# Side-chain swaps in an antibody Fv modelled against xanthine-guanine phosphoribosyltransferase

The target is xanthine-guanine phosphoribosyltransferase from Agrobacterium fabrum: MSLPDKAFPVSWDQFHRDARALAWRLAGLDKEFRAIVCITRGGLVPAAIISRELNIRMIDTVCIATRHDYVNQGDTVLLKGVAPELTTDAGEGVLVVDDLTDTGKTALEVREMLPRAHFACVYAKPKGVPTIDTFVTEVSQDTWIYFPWDMGFTYQEPIAKGSRG

The starting Fv, numbered sequentially along each chain, is: VH: EVQLQQSGPELVKPGASVKMSCKASGYTFEDDAFNWVKQSHGKSLEWIGRIEAQNGKTFYNQKFKGKATLTVDKSSRTAHMELRSLTSADSALYFCVRGSYYKPTLLNYWGQGTTVTVSS VL: DILLTQSPAILSVSPGERVSFSCRASQSIKIVLHWYQQRTNGSPRLVIKYALFLQSGIPSRFSGSGSGTDFTLSINSVESEDIADYYCQQSYTYLPTFGGGTKLEIK

A model of the two together, with the target as the first chain:
């Protein structure tokens, strides 16, 4: 039996530090952002941190689900778009935030709405890197990232799942 | 499947106007935007403008303001473009192209084109 | 307006050869550039979106590269069905603009 080839578990403390590192990189861009668009759900936590660190009060969400959430197909479904006022100048001045870009598919869907927006993720994988503008840490394409809000399958096995009754 | 069926070729005289149509099928009309693109000399492509099907809101390339007028007819699921004060420079192939309200710059489905020929 | 300059105007190659199409933007457009194929008497058809990403249903011999101002469409082994005009188009703004096109000829 083999374990997953690569795992990257992230504690709340580590994630907070990485999200603040992202905020520092964004602050250094000599840009002022008028709003954040958070890609739900993963973007919610980093968006809250960045909003506070950069003093950006206008926060909207964009809600995209994969068809893996809808048994039938693998394509994406837009559940909620962005407020029309954020499309001004093709999204110039808007900061789009997510926790991770893997293949870049979700980022491209949002960029079709906001082509001039600045896209930022805390973590990036190689296939996703070309679709975003700023990130903190790149990991390999086959690495599993375990976010603190998804810690059911992290460095500690749950007693119920590990029991051999 | 998405289908955009454009009206047939038009032969018109200088100074006249022409109105062409683009009928949509195979998708929800109310969420769509109809883009129009001019192809001159079989090569040069220019975006003319778009109209949102749900509300009739228009966006024009400044170059074509006053030349083109975009409308929609929800009952027939048809978008229209009228070109006025025609000159030989308006002789071209005109494409209707589907977009959507949420992705206003996405030009992924093209009609077959309507040829306009302006001759004296 | 963002100007897109395509070169060369005509590419003539033998079947099986690799070919590359060039598109240069007058300012950075990041990766927001798309490539279209238009066969004789046909409508434009999307081939590559966002500079790098192959559109569904397009053969894998097509690929795209570039970012910022310099972009390339490549066909690694040209086939006769690839005879067409190829256009780049930016959607970095809500005023899309097109390159002047490159005609691909075989033989």
């Amino acid at each position: 039996m083999s374990l997953p080839d690569k795992a990257f578990p992230v504690s709340w403390d580590q994630f907070h530090r990485d999200a603040r590192a992202l905020a520092w990189r964004l602050a250094g861009l000599d840009k002022e952002f008028r709003a954040i668009v958070c890609i739900t759900r993963g973007g919610l936590v980093p968006a809250a941190i960045i909003s506070r660190e950069l003093n950006i009060r206008m926060i909207d969400t964009v809600c995209i689900a994969t068809r893996h959430d809808y048994v039938n197909q693998g394509d994406t479904v837009l559940l909620k778009g962005v407020a029309p006022e954020l499309t001004t100048d093709a999204g110039e001045g808007v900061l789009v935030v997510d926790d991770l870009t893997d293949t870049g598919k979700t980022a491209l869907e949002v960029r079709e709405m906001l082509p001039r927006a600045h896209f930022a993720c805390v973590y990036a994988k190689p296939k996703g890197v070309p679709t975003i503008d700023t990130f903190v840490t790149e990991v390999s394409q086959d690495t599993w990232i375990y976010f603190p809000w998804d810690m059911g399958f992290t460095y500690q096995e749950p007693i119920a799942k590990g029991s051999r009754g | 499947e998405v289908q955009l069926q454009q009206s047939g070729p038009e032969l018109v005289k200088p100074g006249a106007s022409v109105k062409m149509s683009c009928k949509a099928s195979g998708y929800t009309f109310e969420d769509d935007a109809f883009n129009w693109v001019k192809q001159s000399h079989g090569k040069s492509l220019e975006w003319i403008g778009r109209i949102e099907a749900q509300n009739g809101k228009t966006f024009y390339n400044q170059k074509f303001k006053g030349k083109a007028t975009l409308t929609v007819d929800k009952s027939s699921r048809t978008a229209h473009m009228e070109l006025r004060s025609l000159t030989s420079a308006d002789s071209a192939l005109y494409f209707c192209v589907r977009g959507s309200y949420y992705k206003p710059t996405l030009l992924n489905y093209w009609g077959q084109g309507t040829t306009v020929t302006v001759s004296s | 307006d963002i100007l897109l300059t395509q070169s060369p105007a005509i590419l003539s190659v033998s079947p099986g050869e690799r070919v590359s199409f060039s598109c240069r933007a007058s300012q950075s457009i990041k990766i927001v550039l798309h490539w279209y194929q238009q066969r004789t008497n046909g409508s434009p058809r999307l081939v590559i979106k966002y500079a790098l990403f192959l559109q569904s249903g397009i053969p894998s011999r097509f690929s795209g590269s570039g970012s910022g101002t310099d972009f390339t469409l490549s066909i690694n082994s040209v086939e006769s069905e690839d005879i067409a005009d190829y256009y780049c188009q930016q959607s970095y703004t809500y005023l899309p603009t097109f390159g002047g096109g490159t005609k691909l000829e075989i033989k």

All structures and outcomes described here are computed predictions, and none has been tested experimentally.

## CDR-L2 and CDR-L3

The first step is light-chain L52T, replacing a CDR-L2 leucine that rests against target P130. The swap probably leaves the binder holding the target less tightly. Threonine keeps no steady contact, although light-chain I31 now meets target R111. A short, polar side chain seems a poorer partner for the nonpolar proline ring.

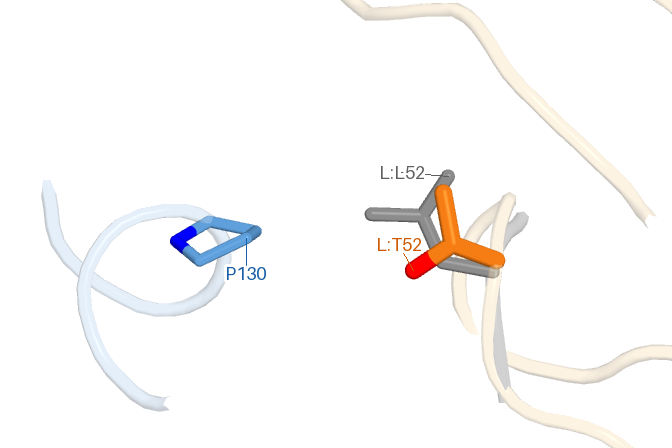
Light-chain L52T beside target P130, with the old side chain in gray, the new one in orange and target residues in blue. Only one of the repeated predictions is pictured each time, with dashes for its possible hydrogen bonds; the description keeps to bonds found in a majority of the models.

The next step combines light-chain F53K, S91Y and Y92Q. F53 lies against target L108 and T131, S91 grazes target P115, and Y92 covers target P115 and R116. The predicted binding verdict is strongly unfavorable. No reliable bound arrangement emerges. Losing aromatic surface or crowding position 91 could be responsible, but the swaps cannot be separated.

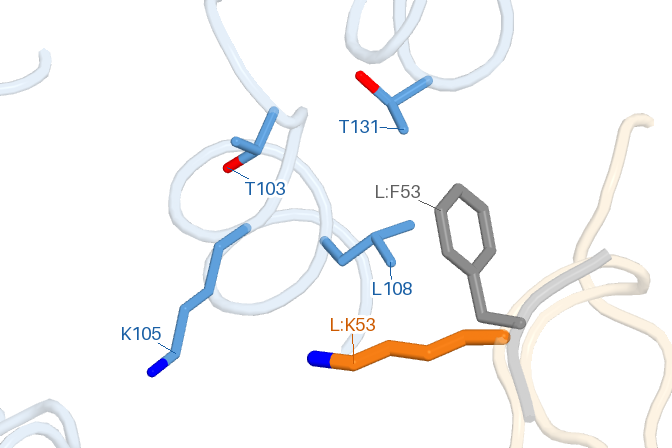
Light-chain F53K laid onto the earlier pose, with target T103, K105, L108 and T131.

## CDR-H3 and CDR-L3

Heavy-chain Y102F removes the hydroxyl from a CDR-H3 ring that touches target L78. The mutant is expected to bind far less avidly than the baseline, the best design so far. Its position on the target becomes uncertain. Phenylalanine could still pack against leucine, so that contact does not explain the loss; the hydroxyl may have a polar role.

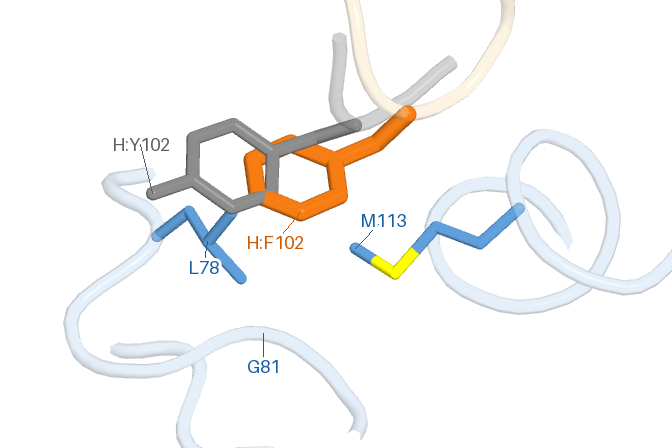
Heavy-chain Y102F laid onto the earlier pose, with target L78, G81 and M113.

Heavy-chain K103H replaces a lysine that forms a salt bridge with target E109 and lies along target E112. The binder with this swap is predicted to bind much less avidly than the baseline. It cannot be placed with confidence. Histidine is shorter and mostly uncharged at neutral pH, which likely suits these glutamates poorly.

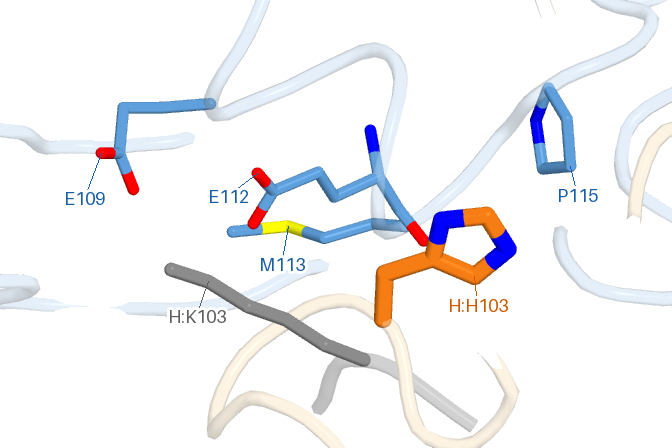
Heavy-chain K103H laid onto the earlier pose, with target E109, E112, M113 and P115.

Heavy-chain K103L exchanges the same lysine, the partner of target E109 and E112, for a hydrocarbon side chain. Against the target, this makes for a much worse binder in the model. Again no dependable pose is found. Taken with histidine, leucine suggests that bulk cannot substitute for lysine's reach and positive charge.

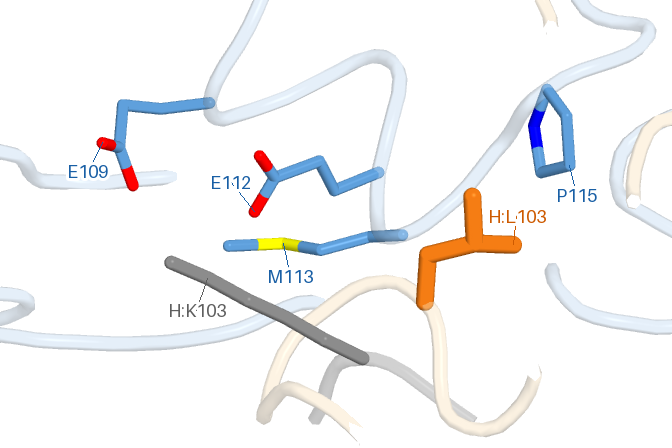
Heavy-chain K103L laid onto the earlier pose, with target E109, E112, M113 and P115.

Light-chain Y92R puts arginine in place of the CDR-L3 ring covering target P115 and R116. The Fv carrying it falls far short of the baseline in predicted binding. Its contacts cannot be assigned reliably. Arginine gives up a ring well suited to lying against proline, and its charge may also sit badly beside target R116.

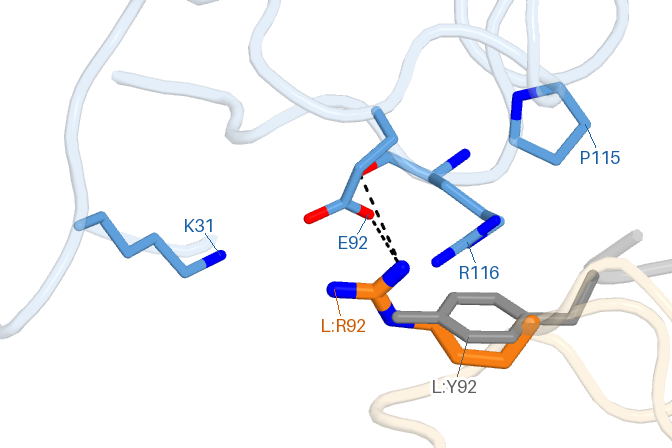
Light-chain Y92R with target K31, E92, P115 and R116.

Heavy-chain T105K lengthens a residue that only brushes target E112 and P115. Probably, this leaves the binder gripping the target far less tightly. No credible pose results, even though a nearby glutamate might seem to invite lysine. The site may lack room for a long side chain.

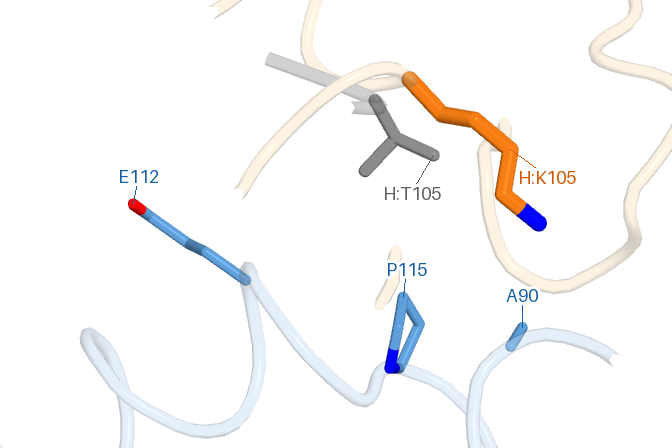
Heavy-chain T105K with target A90, E112 and P115.

## Around the target helix bearing E112

Heavy-chain K103H now accompanies light-chain Y50V and L52M. The original lysine pairs with target E109 and touches E112, the tyrosine lies on target L108 and E112, and the leucine meets target P130. For this combination, the computed verdict is strongly unfavorable. The bound geometry is unresolved. K103H alone gives a similar result, so little can be inferred about the light-chain swaps.

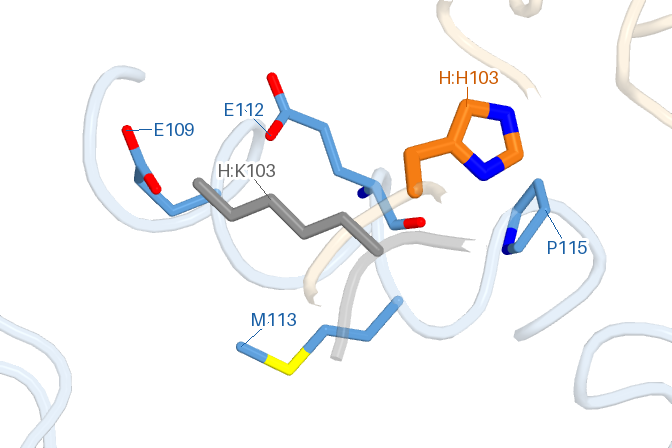
Heavy-chain K103H from the combined variant, laid onto the earlier pose, with target E109, E112, M113 and P115.

Heavy-chain L106G removes a CDR-H3 side chain that presses against target E112. The mutant is predicted to bind more avidly and becomes the baseline. Glycine has no persistent target contact, but light-chain K49, a framework residue, gains a salt bridge with target E112. Removing the leucine plausibly lets the glutamate trade a nonpolar neighbor for a complementary charge.

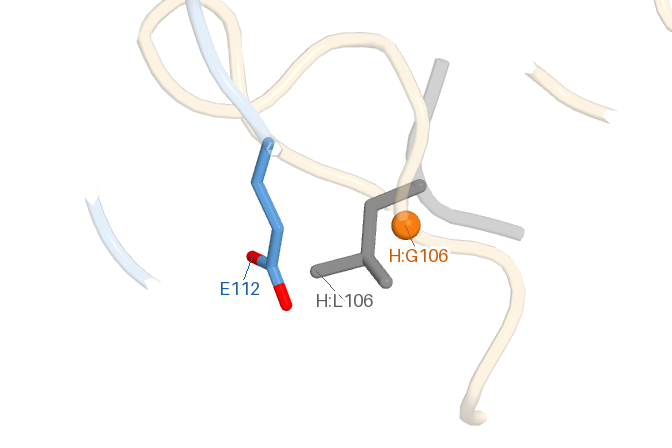
Heavy-chain L106G beside target E112.

On this background, heavy-chain T105N is combined with light-chain Y50L and Y94L. T105 and Y50 now each hydrogen-bond to the backbone of target E112, and Y50 also spans target L108, R111 and E112. Y94 touches target A90 and P115 and hydrogen-bonds to the backbone of target M113. The binder with these swaps is expected to bind less avidly than the baseline.

Heavy-chain N105 loses steady contact, while light-chain L50 keeps only target L108 and L94 only target A90. Light-chain V32 and K49 gain packing against target R111 and E112, respectively. This apparently cannot offset the lost ring surfaces and hydrogen bonds, though each swap's share is unknown.

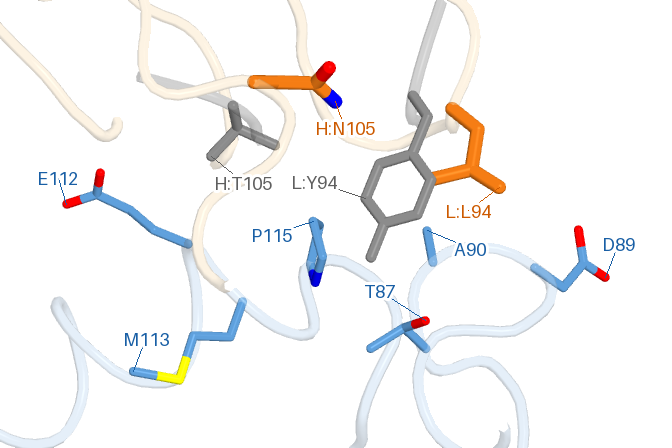
Light-chain Y94L and heavy-chain T105N with target T87, D89, A90, E112, M113 and P115.

Light-chain Y50F keeps the ring spanning target L108, R111 and E112 but removes the hydroxyl, the likely source of its bond to the E112 backbone. Against the target, this makes for a better predicted binder, and the swap joins heavy-chain L106G in the baseline. Phenylalanine preserves the packing without the hydrogen bond. The ring seems to be what matters, and the hydroxyl may not repay the cost of shedding water.

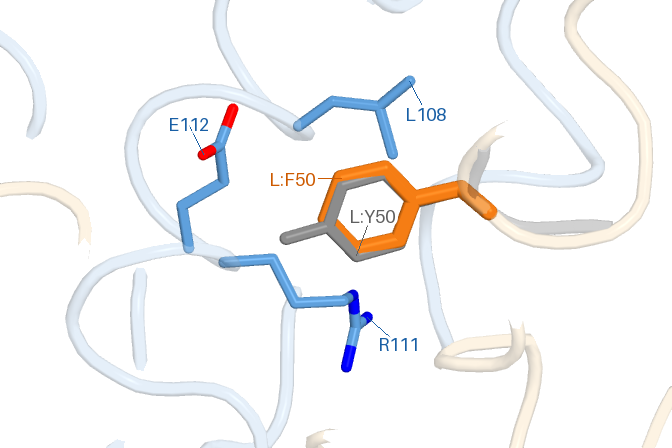
Light-chain Y50F with target L108, R111 and E112.

## CDR-H1 and CDR-H2

Heavy-chain E30T alters a CDR-H1 residue with no lasting target contact. The Fv carrying it roughly matches the baseline in modelled binding, and the swap is not retained. Threonine likewise stays clear of the target, which probably explains the indifference.

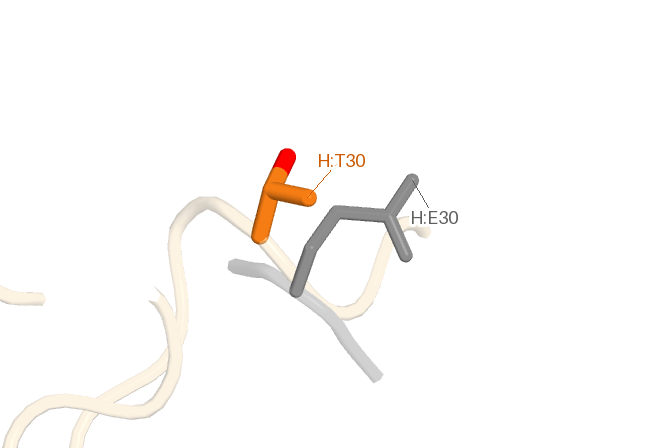
Heavy-chain E30T, with no target residue near enough to draw.

Heavy-chain E52D shortens a CDR-H2 side chain that also lacks a steady target partner. This probably leaves the binder holding the target much less tightly. Aspartate makes no steady contact either, yet the interface shifts. Heavy-chain Y102 leaves target L78, and heavy-chain K103 gains packing against target M113. Light-chain Y94 loses target P115, and its hydrogen bond moves from the backbone of target M113 to that of T87. The glutamate may support neighboring loops, although the contacts do not show how.

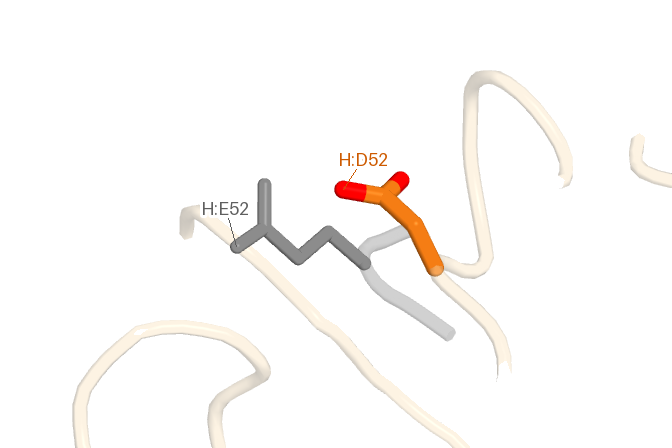
Heavy-chain E52D, with no target residue within drawing range.

## Light-chain positions 92 and 50

Light-chain Y92D substitutes an acid for the ring lying over target P115 and R116. The predicted binding verdict is strongly unfavorable. No trustworthy pose is obtained, despite the possibility of pairing with target R116. Since both arginine and aspartate fare badly, the missing ring is a likelier cause than the sign of the charge.

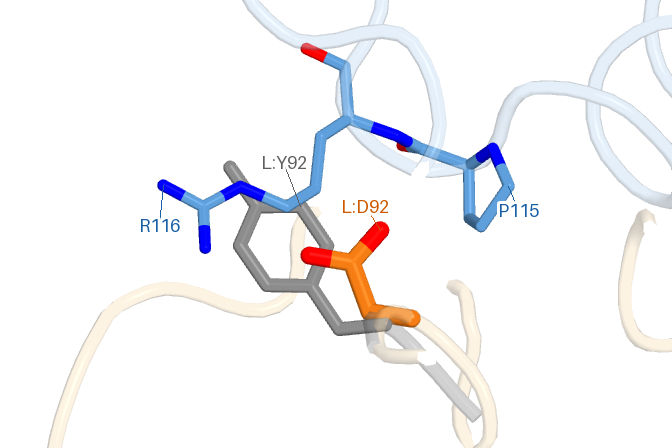
Light-chain Y92D laid onto the earlier pose, with target P115 and R116.

Light-chain F50L replaces the ring that bridges target L108, R111 and E112. The mutant is expected to bind far less avidly than the baseline. Leucine reaches only target L108, as it does in the earlier combination. Hydrophobicity alone thus seems insufficient, and a broad, flat side chain appears necessary to cover this helical face.

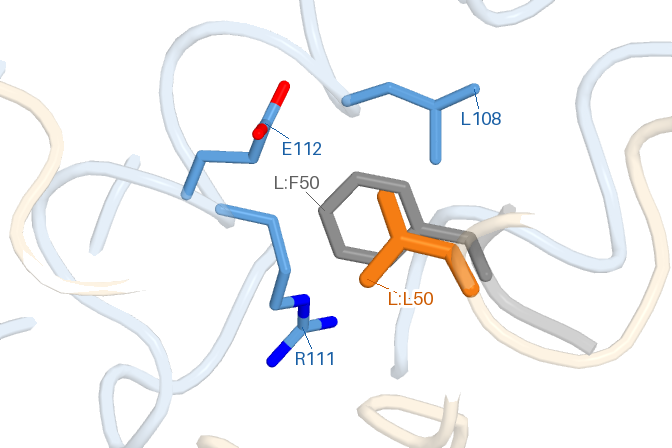
Light-chain F50L with target L108, R111 and E112.

Light-chain Y92K tries lysine in place of the tyrosine against target P115 and R116. The binder with this swap is predicted to bind much less avidly than the baseline. Its placement is again uncertain. As with the other replacements here, a polar side chain without a ring seems unable to reproduce tyrosine's packing.

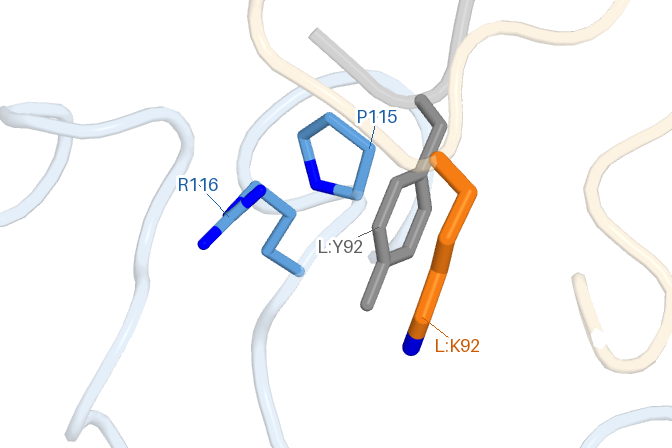
Light-chain Y92K laid onto the earlier pose, with target P115 and R116.

## The margins of CDR-H3 and CDR-L3

Heavy-chain P104W is introduced with light-chain S91G and T93D. The original residues make only glancing contacts: P104 with target E112, S91 with target P115, and T93 with target A90 and R116. Together, the swaps make for a better predicted binder, and all are carried forward.

Heavy-chain W104 forms a backbone-to-backbone hydrogen bond with target E112, and heavy-chain T105 gains a bond from its own backbone to the same residue. Light-chain G91 and D93 remain marginal. Replacing proline frees a backbone NH and may let the loop settle against the helix, but no variant isolates that effect.

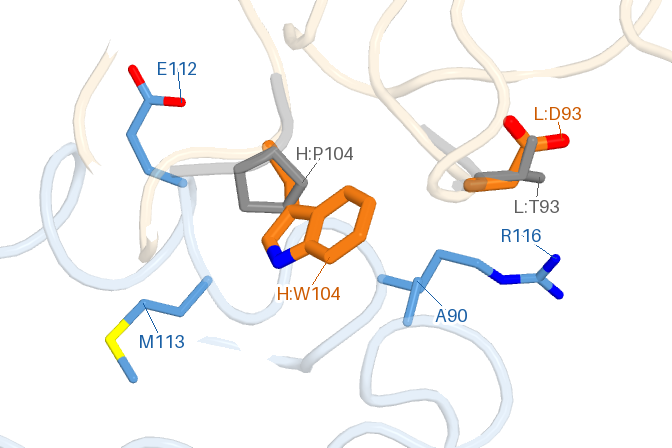
Heavy-chain P104W and light-chain T93D with target A90, E112, M113 and R116.

## What the target asks of a binder

The best design carries heavy-chain P104W and L106G with light-chain Y50F, S91G and T93D. It has a confidently modelled interface and is predicted to bind far better than the starting Fv.

Its sequence is: VH: EVQLQQSGPELVKPGASVKMSCKASGYTFEDDAFNWVKQSHGKSLEWIGRIEAQNGKTFYNQKFKGKATLTVDKSSRTAHMELRSLTSADSALYFCVRGSYYKWTGLNYWGQGTTVTVSS VL: DILLTQSPAILSVSPGERVSFSCRASQSIKIVLHWYQQRTNGSPRLVIKFALFLQSGIPSRFSGSGSGTDFTLSINSVESEDIADYYCQQGYDYLPTFGGGTKLEIK

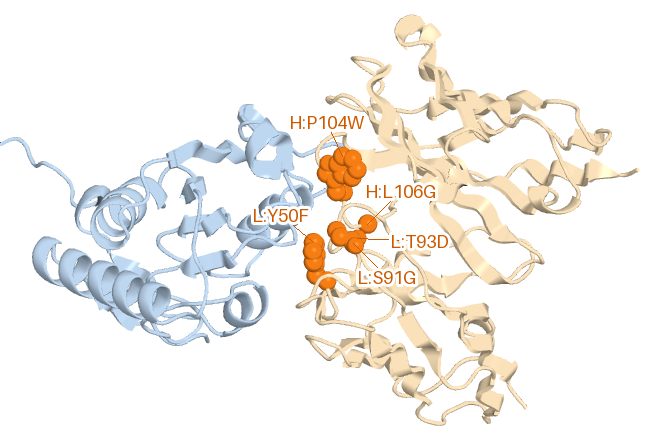
The final complex, with the target in pale blue, the binder in pale orange and side chains that differ from the start as orange spheres.

The predictions favor positive charge and hydrogen bonding at the target's helical glutamates. Heavy-chain K103 pairs with target E109, and light-chain K49 with target E112, apparently helped by glycine at heavy-chain 106. Heavy-chain W104 and the compact T105 also hydrogen-bond to target E112. Heavy-chain Y102 packs against target L78 and M113 and bonds to E109 in this design, which may explain why phenylalanine serves poorly there.

On the light chain, the predictions favor a ring at position 50 across target L108, R111 and E112, preferably phenylalanine, together with tyrosine at 92 over target P115 and R116 and leucine at 52 against target P130. Light-chain F53 and Y94 add aromatic packing, though neither is varied alone, and light-chain K30 forms a salt bridge with target D133.

The predictions argue against trading light-chain F50 for leucine or Y92 for a charged residue, removing the charge at heavy-chain 103, or placing lysine at heavy-chain 105. They also favor keeping heavy-chain E52, which appears to matter without steadily touching the target.